The target is 2-amino-4-hydroxy-6-hydroxymethyldihydropteridine diphosphokinase from Chloroflexota.

Target sequence: MTVYLGLGSNLGCRERNLAECVRRLSGQPPVSQPPVRPDSPPAHESLLKSGDLRLVRSSDVYETEPWGFADQRPFLNLVLEISTGVPPQQLLAGVKELETMLGRLPTPRTEERYGPRLIDIDILLYGSEIVDLPGLQVPHPRLHQRAFVLVPMAEIAQELIHPVLGISIGDLAGRVDGKDGVKKWSGQG

Starting minibinder sequence: MESKRLKRDIKRLRKQLEKLKKNPSLSIVKLFLRFIESFLKSGKVSSDLKKLRREIKRYLEKLKKKR

Computed backbone of the complex, before any changes:
């Protein structure tokens, strides 16, 4: 099944956060897959196993111009095309677990008050499937309104048809409000 | 205001509704309605889009009665 994930970060080292998330989602590095010594904090088993997801392609990283308060850092965003056999509900649980793991990096003062996440992971599309359950809506219900998703998504999936709207991602990206404020990120960061 | 892009969108959305009617699903029609309502909330308002919303709501009620 072809799946599109939206990744975003506006805290810490944004590019590093995205890169680590991509590494974990891609399944490429068998990074710390200790099948023989699960001794540290094995509070629960990882919901996504090695080989569950395959990275097919990634968009470039984009930065969205700030439109909020002066102390808010701009987001870096990208879109991934993933191949998977993992069902949508299990995929959601797995990406939410990953958000938590990546957001568990040490904070300066107090860990019990984890504020904003270091990374946001959204399921944008799951093939042409349509899922409308509490906490799980695919296609993502605001996909067609989000320039910071549509612009990078159009880079890798311009001709893809939104399964509910019947409009291509490229056409949605060409008309979305705010598209002019979404620019390829130059790599300083 | 009804721009050229909005007219094209409405035409595609009407075509999509006809496709959804060929293989009807309550959840899909509900989601389609939600997307139409999000266009209306974004300030992209036209009488044709409001008509489409009403048509979808009527069809949704028809699907609920077939349960």
């Amino acid at each position: 099944m072809t799946v599109y994930l939206g990744l975003g970060s506006n805290l810490g080292c944004r590019e590093r956060n995205l890169a680590e998330c991509v590494r974990r989602l891609s399944g490429q590095p068998p990074v710390s897959q200790p099948p023989v010594r699960p001794d540290s904090p094995p509070a629960h088993e990882s919901l996504l196993k090695s080989g569950d997801l395959r990275l097919v392609r990634s968009s470039d990283v984009y930065e969205t111009e700030p439109w909020g308060f002066a102390d808010q850092r701009p987001f870096l965003n990208l879109v991934l095309e993933i191949s998977t056999g993992v069902p949508p509900q299990q995929l959601l649980a797995g990406v939410k677990e990953l958000e938590t793991m990546l957001g568990r990096l040490p904070t300066p003062r107090t860990e019990e008050r984890y504020g904003p996440r270091l990374i946001d992971i959204d399921i944008l599309l799951y093939g042409s499937e349509i899922v409308d359950l509490p906490g799980l809506q695919v296609p993502h219900p605001r996909l067609h309104q989000r320039a910071f998703v549509l612009v990078p998504m159009a880079e890798i999936a311009q001709e893809l048809i939104h399964p509910v709207l019947g409009i291509s991602i490229g056409d949605l990206a060409g008309r979305v409000d705010g598209k002019d404020g979404v620019k390829k990120w130059s790599g300083q960061g | 205001m009804e721009s050229k892009r909005l007219k094209r969108d409405i035409k595609r959305l009407r075509k999509q509704l006809e496709k959804l009617k060929k293989n009807p699903s309550l959840s899909i029609v509900k989601l389609f309605l939600r997307f139409i309502e999000s266009f209306l909330k974004s300030g992209k308002v036209s009488s044709d889009l409001k008509k489409l919303r009403r048509e979808i709501k009527r069809y949704l009620e028809k699907l609920k009665k077939k349960r």

Every structure here is computed, and every binding outcome is inferred from those structures rather than measured.

The first candidate carries R12W and S42Q, and its predicted affinity is lower than the starting design's. Binder Arg12, in helix 1, lies against target Ile167 and forms a salt bridge with Asp171, while Ser42, in helix 2, just brushes target Gln145. Tryptophan cannot supply that salt bridge, but the candidate has no reliable pose in which to check either change. The starting design remains the incumbent.

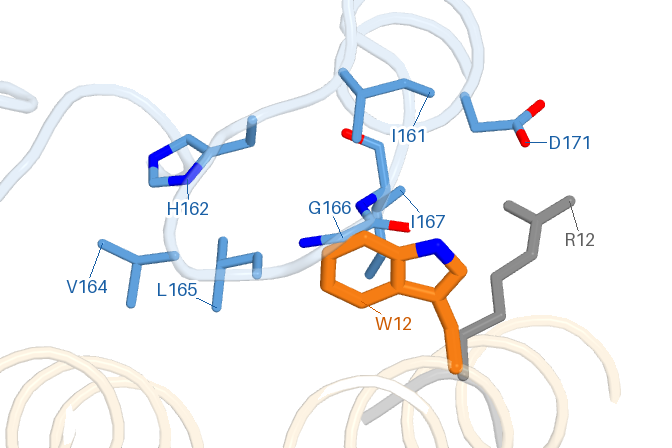
R12W overlaid on the earlier pose near target Ile167 and Asp171, with the old side chain gray, the new one orange and target residues blue. These views use one predicted model apiece and draw its polar contacts as dashes; the text goes by what most predictions agree on, which may be fewer bonds.

With L6H, D9T, R12Q and I28K, predicted affinity rises, making this the incumbent. Binder Gln12 keeps the contact with target Ile167 and replaces the Asp171 salt bridge with a hydrogen bond. Thr9 only grazes target Ile167 and Arg175, giving up Asp9's salt bridge to the latter. Lys28 loses isoleucine's contact with target Ile130, and position 6 makes no steady contact either way. Elsewhere, binder Arg5 gains packing against target Gly174, and Phe39 against Ile167. Both salt bridges appear dispensable, though no single substitution can be credited.

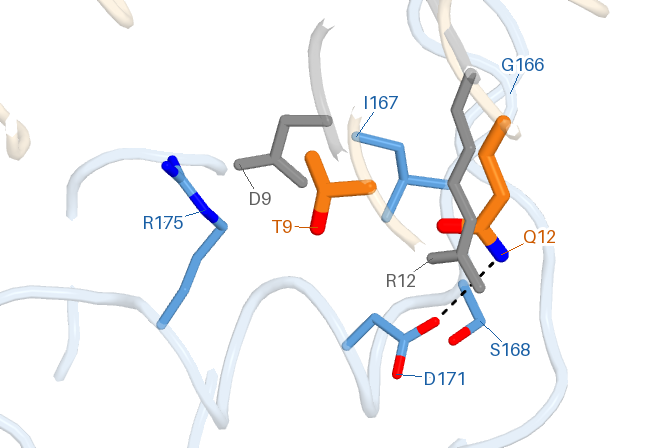
R12Q and D9T beside target Ile167, Asp171 and Arg175.

Adding Q16N and F39W raises predicted affinity again, and both are carried forward. The shorter binder Asn16 keeps a hydrogen bond to target Val164's backbone and contact with Leu165, but loses the bond to Pro163. In helix 2, Trp39 meets the same target residues as phenylalanine: His144, Leu165, Ile167, Leu172 and Arg175. Its larger ring may fill this mostly hydrophobic site better. Binder Leu31 also reaches target Ile130, and Phe35 gains a backbone hydrogen bond with His144.

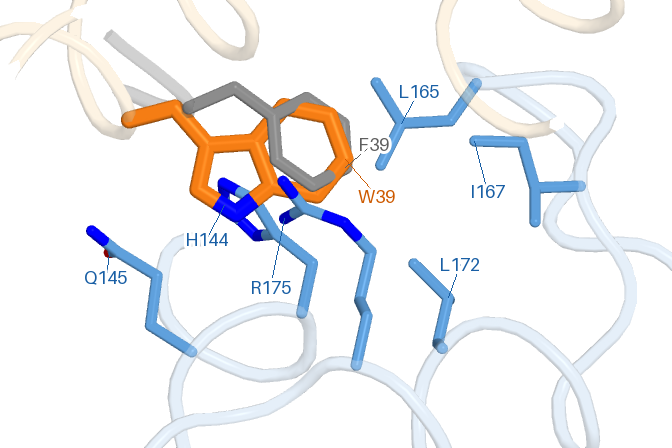
F39W among target His144, Leu165, Ile167, Leu172 and Arg175.

L13F with F32Y sends predicted affinity sharply down. In the incumbent, binder Leu13 rests on target Leu165 and Ile167, and Phe32 on Val164 and Leu165. The candidate cannot be placed with confidence. A rigid ring may crowd position 13, or tyrosine's hydroxyl may suit the nonpolar patch poorly.

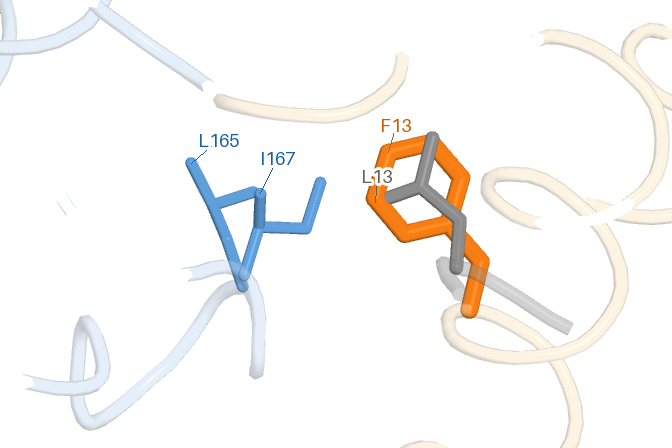
L13F next to target Leu165 and Ile167.

Predicted affinity is also far lower for Q12W and L13W, which yield no dependable pose. Tryptophans displace binder Gln12, which hydrogen-bonds to target Asp171, and Leu13, which shares its contact with Ile167. Together with the earlier aromatic substitutions, this suggests that this stretch of helix 1 accommodates large rings badly.

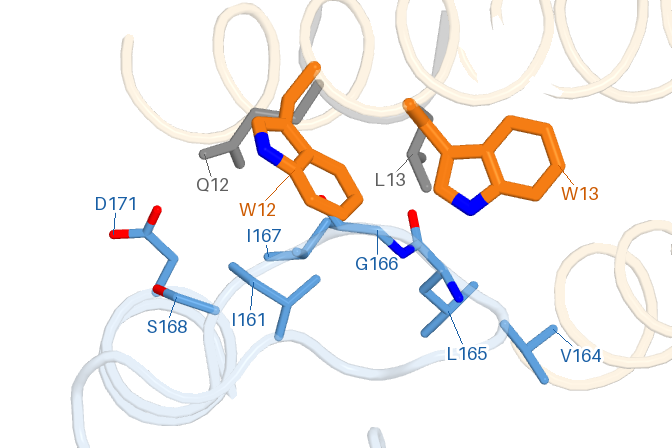
Q12W and L13W overlaid on the earlier pose near target Leu165, Ile167 and Asp171.

The single substitution S27L gives higher predicted affinity and a new incumbent. Binder Ser27 has no steady partner, whereas leucine reaches from helix 2 to target Ile130 and Asp132. Neighboring Lys28 now settles against Ile130 too. The gain belongs to this substitution, probably because a longer nonpolar side chain covers hydrophobic surface that serine leaves unused.

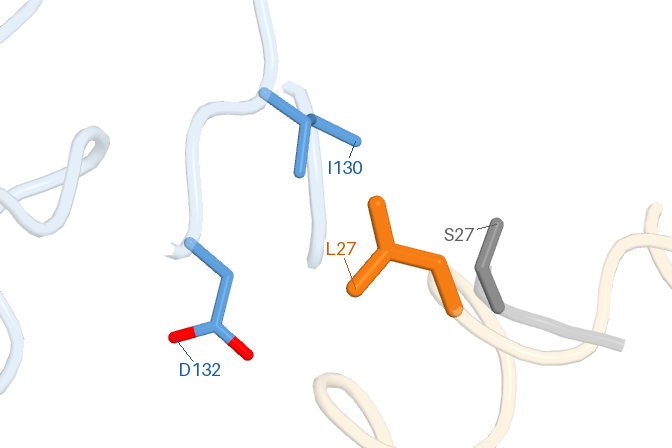
S27L beside target Ile130 and Asp132.

Under R5H and N16R, predicted affinity falls. Binder His5 keeps arginine's contact with target Arg175 but loses Gly174. Arg16 retains the Val164 backbone bond and Leu165 contact, adding a bond to Pro163's backbone and contact with Gly166. Since position 16 gains interactions, the contacts do not readily explain the decline. The incumbent stands.

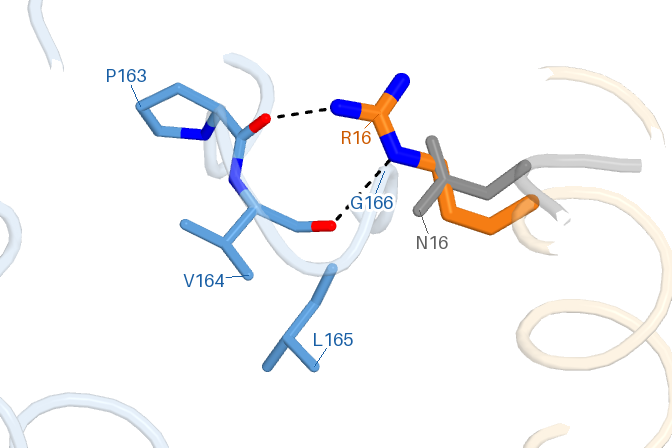
N16R along target Pro163, Val164, Leu165 and Gly166.

A candidate combining R5N, H6V, K30R and F32H has much lower predicted affinity and no trustworthy pose. In the incumbent, binder Arg5 lies against target Gly174 and Arg175, His6 skims Arg175, and Lys30 pairs with Asp132. Replacing Phe32 with polar histidine beside target Val164 and Leu165 is a plausible cause, but the others cannot be excluded.

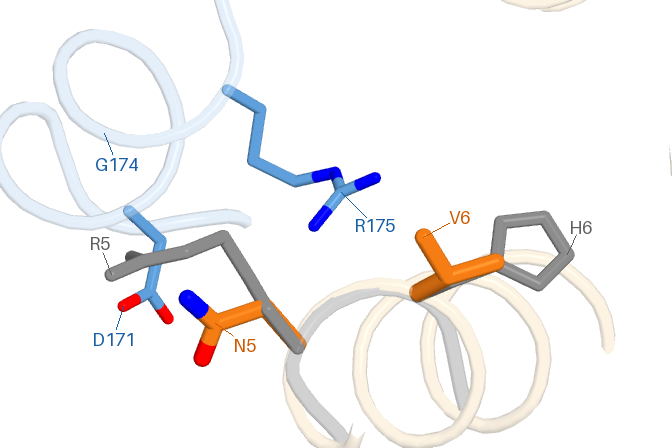
R5N and H6V near target Asp171, Gly174 and Arg175.

T9N and R58E lower predicted affinity steeply. Binder Thr9 sits against target Arg175, while Asn9 contacts Ile167 instead. Position 58, in helix 3, has no steady target contact before or after. Losing the Arg175 contact may matter, or the charge reversal may affect the binder itself; the contacts alone do not account for so large a drop.

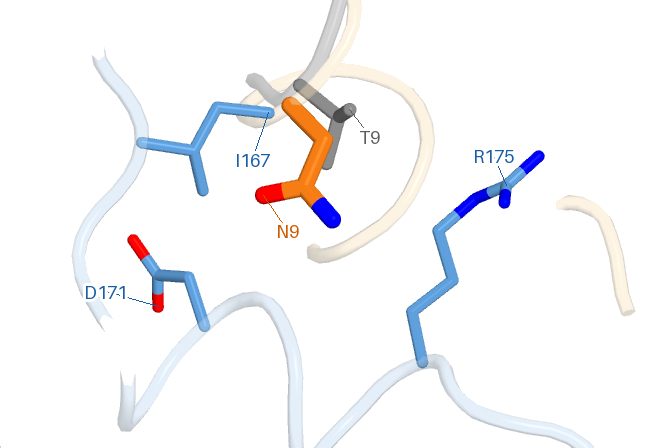
T9N near target Ile167, Asp171 and Arg175.

For E2S with L13V, predicted affinity is far below the incumbent's, and the pose is uncertain. Binder Glu2, near the amino terminus, only grazes target Lys179. Valine shortens the side chain that meets target Leu165 and Ile167 and is less favorable in a helix, but this pair cannot show which substitution is responsible.

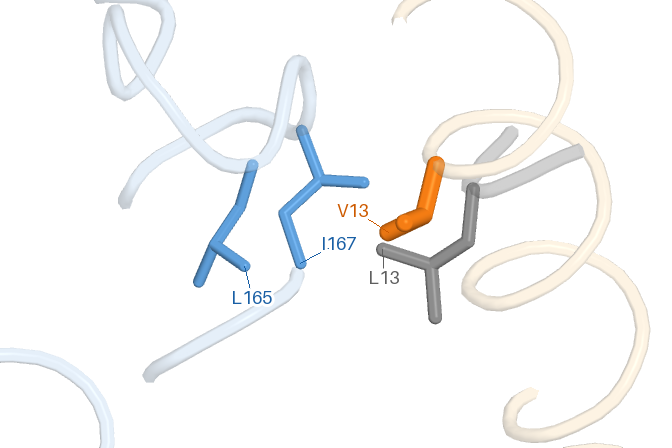
L13V beside target Leu165 and Ile167.

F35R and K44R bring a large fall in predicted affinity, leaving no convincing pose. Binder Phe35 nestles among target Pro141, His144, His162, Val164 and Leu165. Loop residue Lys44 bonds to target Arg175's backbone and pairs with Asp177. Arginine preserves the charge at 44, so putting a charge into Phe35's largely nonpolar pocket is the likelier problem.

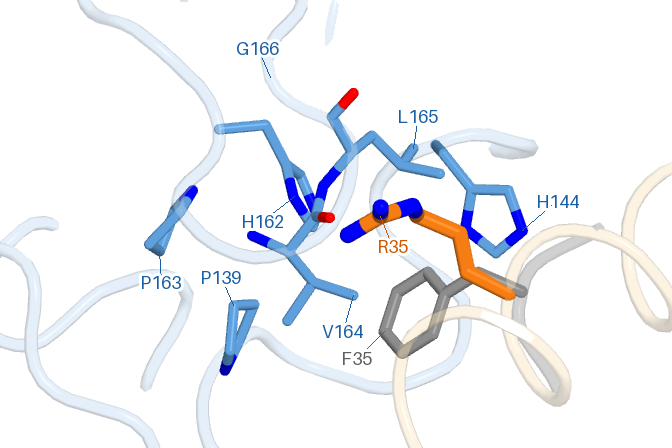
F35R overlaid on the earlier pose among target Pro139, His144, His162, Val164 and Leu165.

With K28R and F32L, predicted affinity is about level, and neither is kept. Binder Arg28 leans on target Ile130 as lysine does. Leu32 retains target Leu165 but loses Val164. Position 32 thus seems able to do without an aromatic ring, at least with a nonpolar replacement.

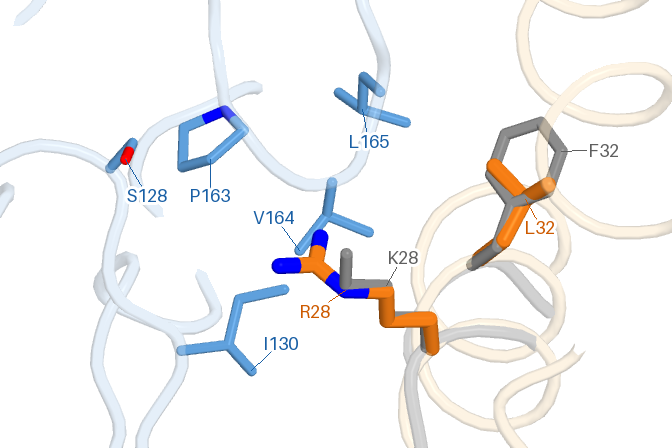
K28R and F32L near target Ile130, Val164 and Leu165.

Predicted affinity rises with R5D and F32M, which enter the incumbent. Binder Asp5 still contacts target Arg175 but loses Gly174, and Met32 only brushes Val164, where phenylalanine covered Val164 and Leu165. Binder Gln12 gains contact with target Ile167 and a hydrogen bond to Arg175, while Thr9 and Trp39 stop packing against that arginine. Swapping a positive charge for a negative one beside Arg175 may ease repulsion, although no salt bridge appears and neither substitution is tested alone.

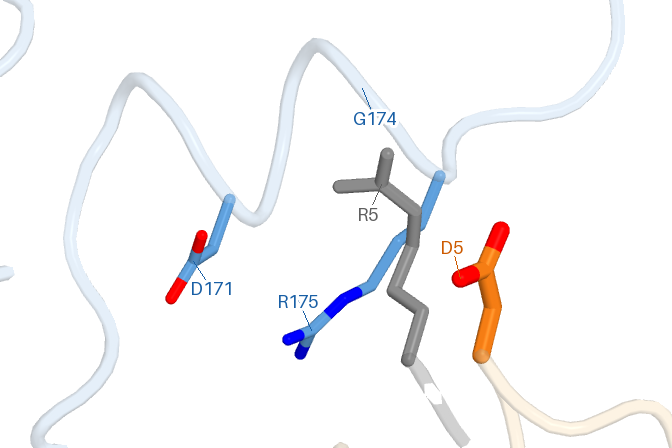
R5D near target Asp171, Gly174 and Arg175.

Pairing L13V with K41E leaves predicted affinity essentially unchanged, so the incumbent stays. Binder Val13 makes only glancing contact with target Leu165 and Ile167, and position 41 has no steady partner in either form. Binder Asn16 loses a bond to target Leu165's backbone, and Trp39 loses Leu172. Valine is tolerated here, so its earlier failure may reflect the accompanying E2S or the different background.

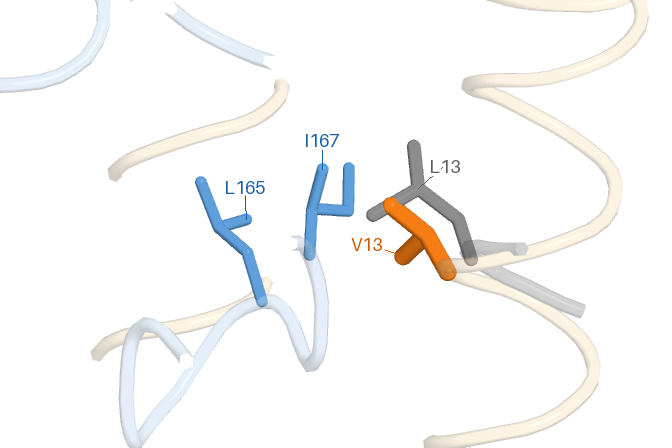
L13V facing target Leu165 and Ile167.

K30R and V45I likewise hold predicted affinity about steady and are not retained. Binder Arg30 reproduces lysine's salt bridge with target Asp132, suggesting that either positive side chain serves. Loop position 45 has no lasting target contact before or after. Binder Lys44 gains a salt bridge with target Asp177, without evident benefit.

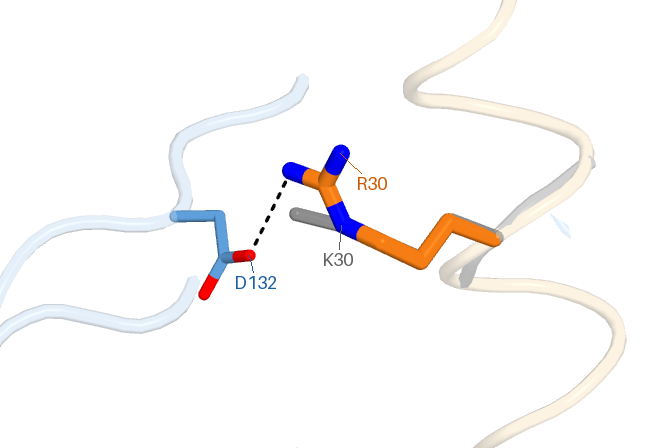
K30R next to target Asp132.

With L27S and K28L, predicted affinity drops heavily and no reliable pose emerges. Binder Leu27 and Lys28 both rest on target Ile130 in the incumbent. Returning to serine undoes an earlier gain, and leucine at 28 does not make up for it, though it may also do harm itself.

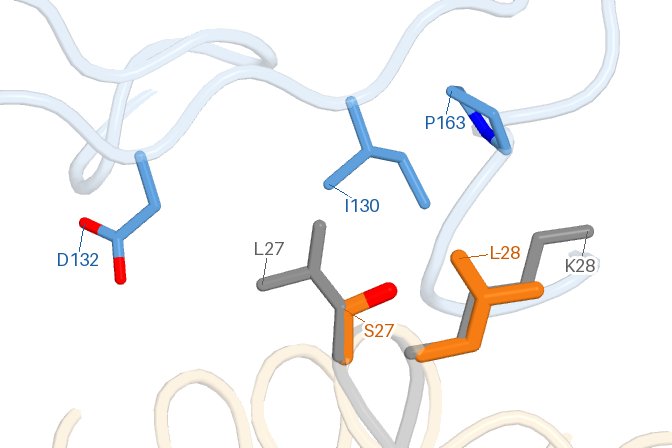
K28L and L27S overlaid on the earlier pose near target Ile130, Asp132 and Pro163.

The best design overall carries R5D, L6H, D9T, R12Q, Q16N, S27L, I28K, F32M and F39W. Its predicted affinity is far higher than the starting design's, and its interface is modelled with confidence.

Final sequence: MESKDHKRTIKQLRKNLEKLKKNPSLLKVKLMLRFIESWLKSGKVSSDLKKLRREIKRYLEKLKKKR

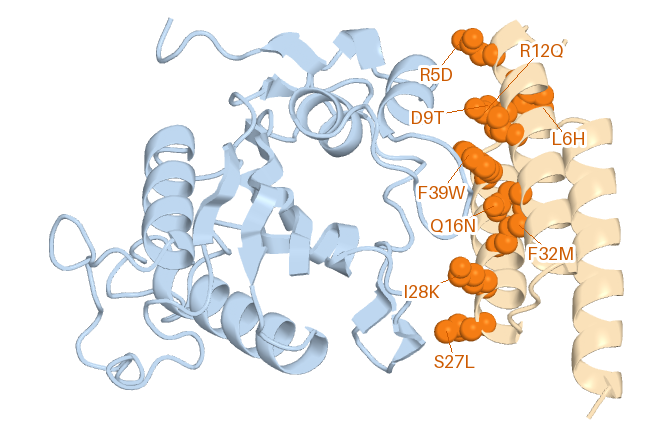
The final complex, with the target pale blue, the binder pale orange and side chains that differ from the start as orange spheres.

For this target, the predictions favor a hydrophobic center presented by helices 1 and 2. Binder Phe35 occupies the pocket around target Pro141, His144, His162 and Val164, while Trp39 covers His144, Leu165 and Leu172. Position 13 suits an aliphatic residue against target Leu165 and Ile167, with leucine fitting more fully than valine. Position 32 accepts phenylalanine, leucine or methionine. Leucine at 27, extending the interface to target Ile130 alongside Lys28 and Leu31, is the one improvement shown in isolation.

Around that center, the favored side chains are polar. Binder Gln12 hydrogen-bonds to target Asp171 and Arg175, with Asp5 and Thr9 also meeting Arg175. Asn16 bonds to the backbone of target Val164 and Leu165, and Ser38 and Ser42 to Gln145. Positive residues at binder positions 30 and 34 pair with target Asp132.

The predictions argue against large rings at binder positions 12 and 13, polar rings at 32, a charge at 35 and a return to serine at 27. Most of these cautions are tentative, because the substitutions arrive in combination.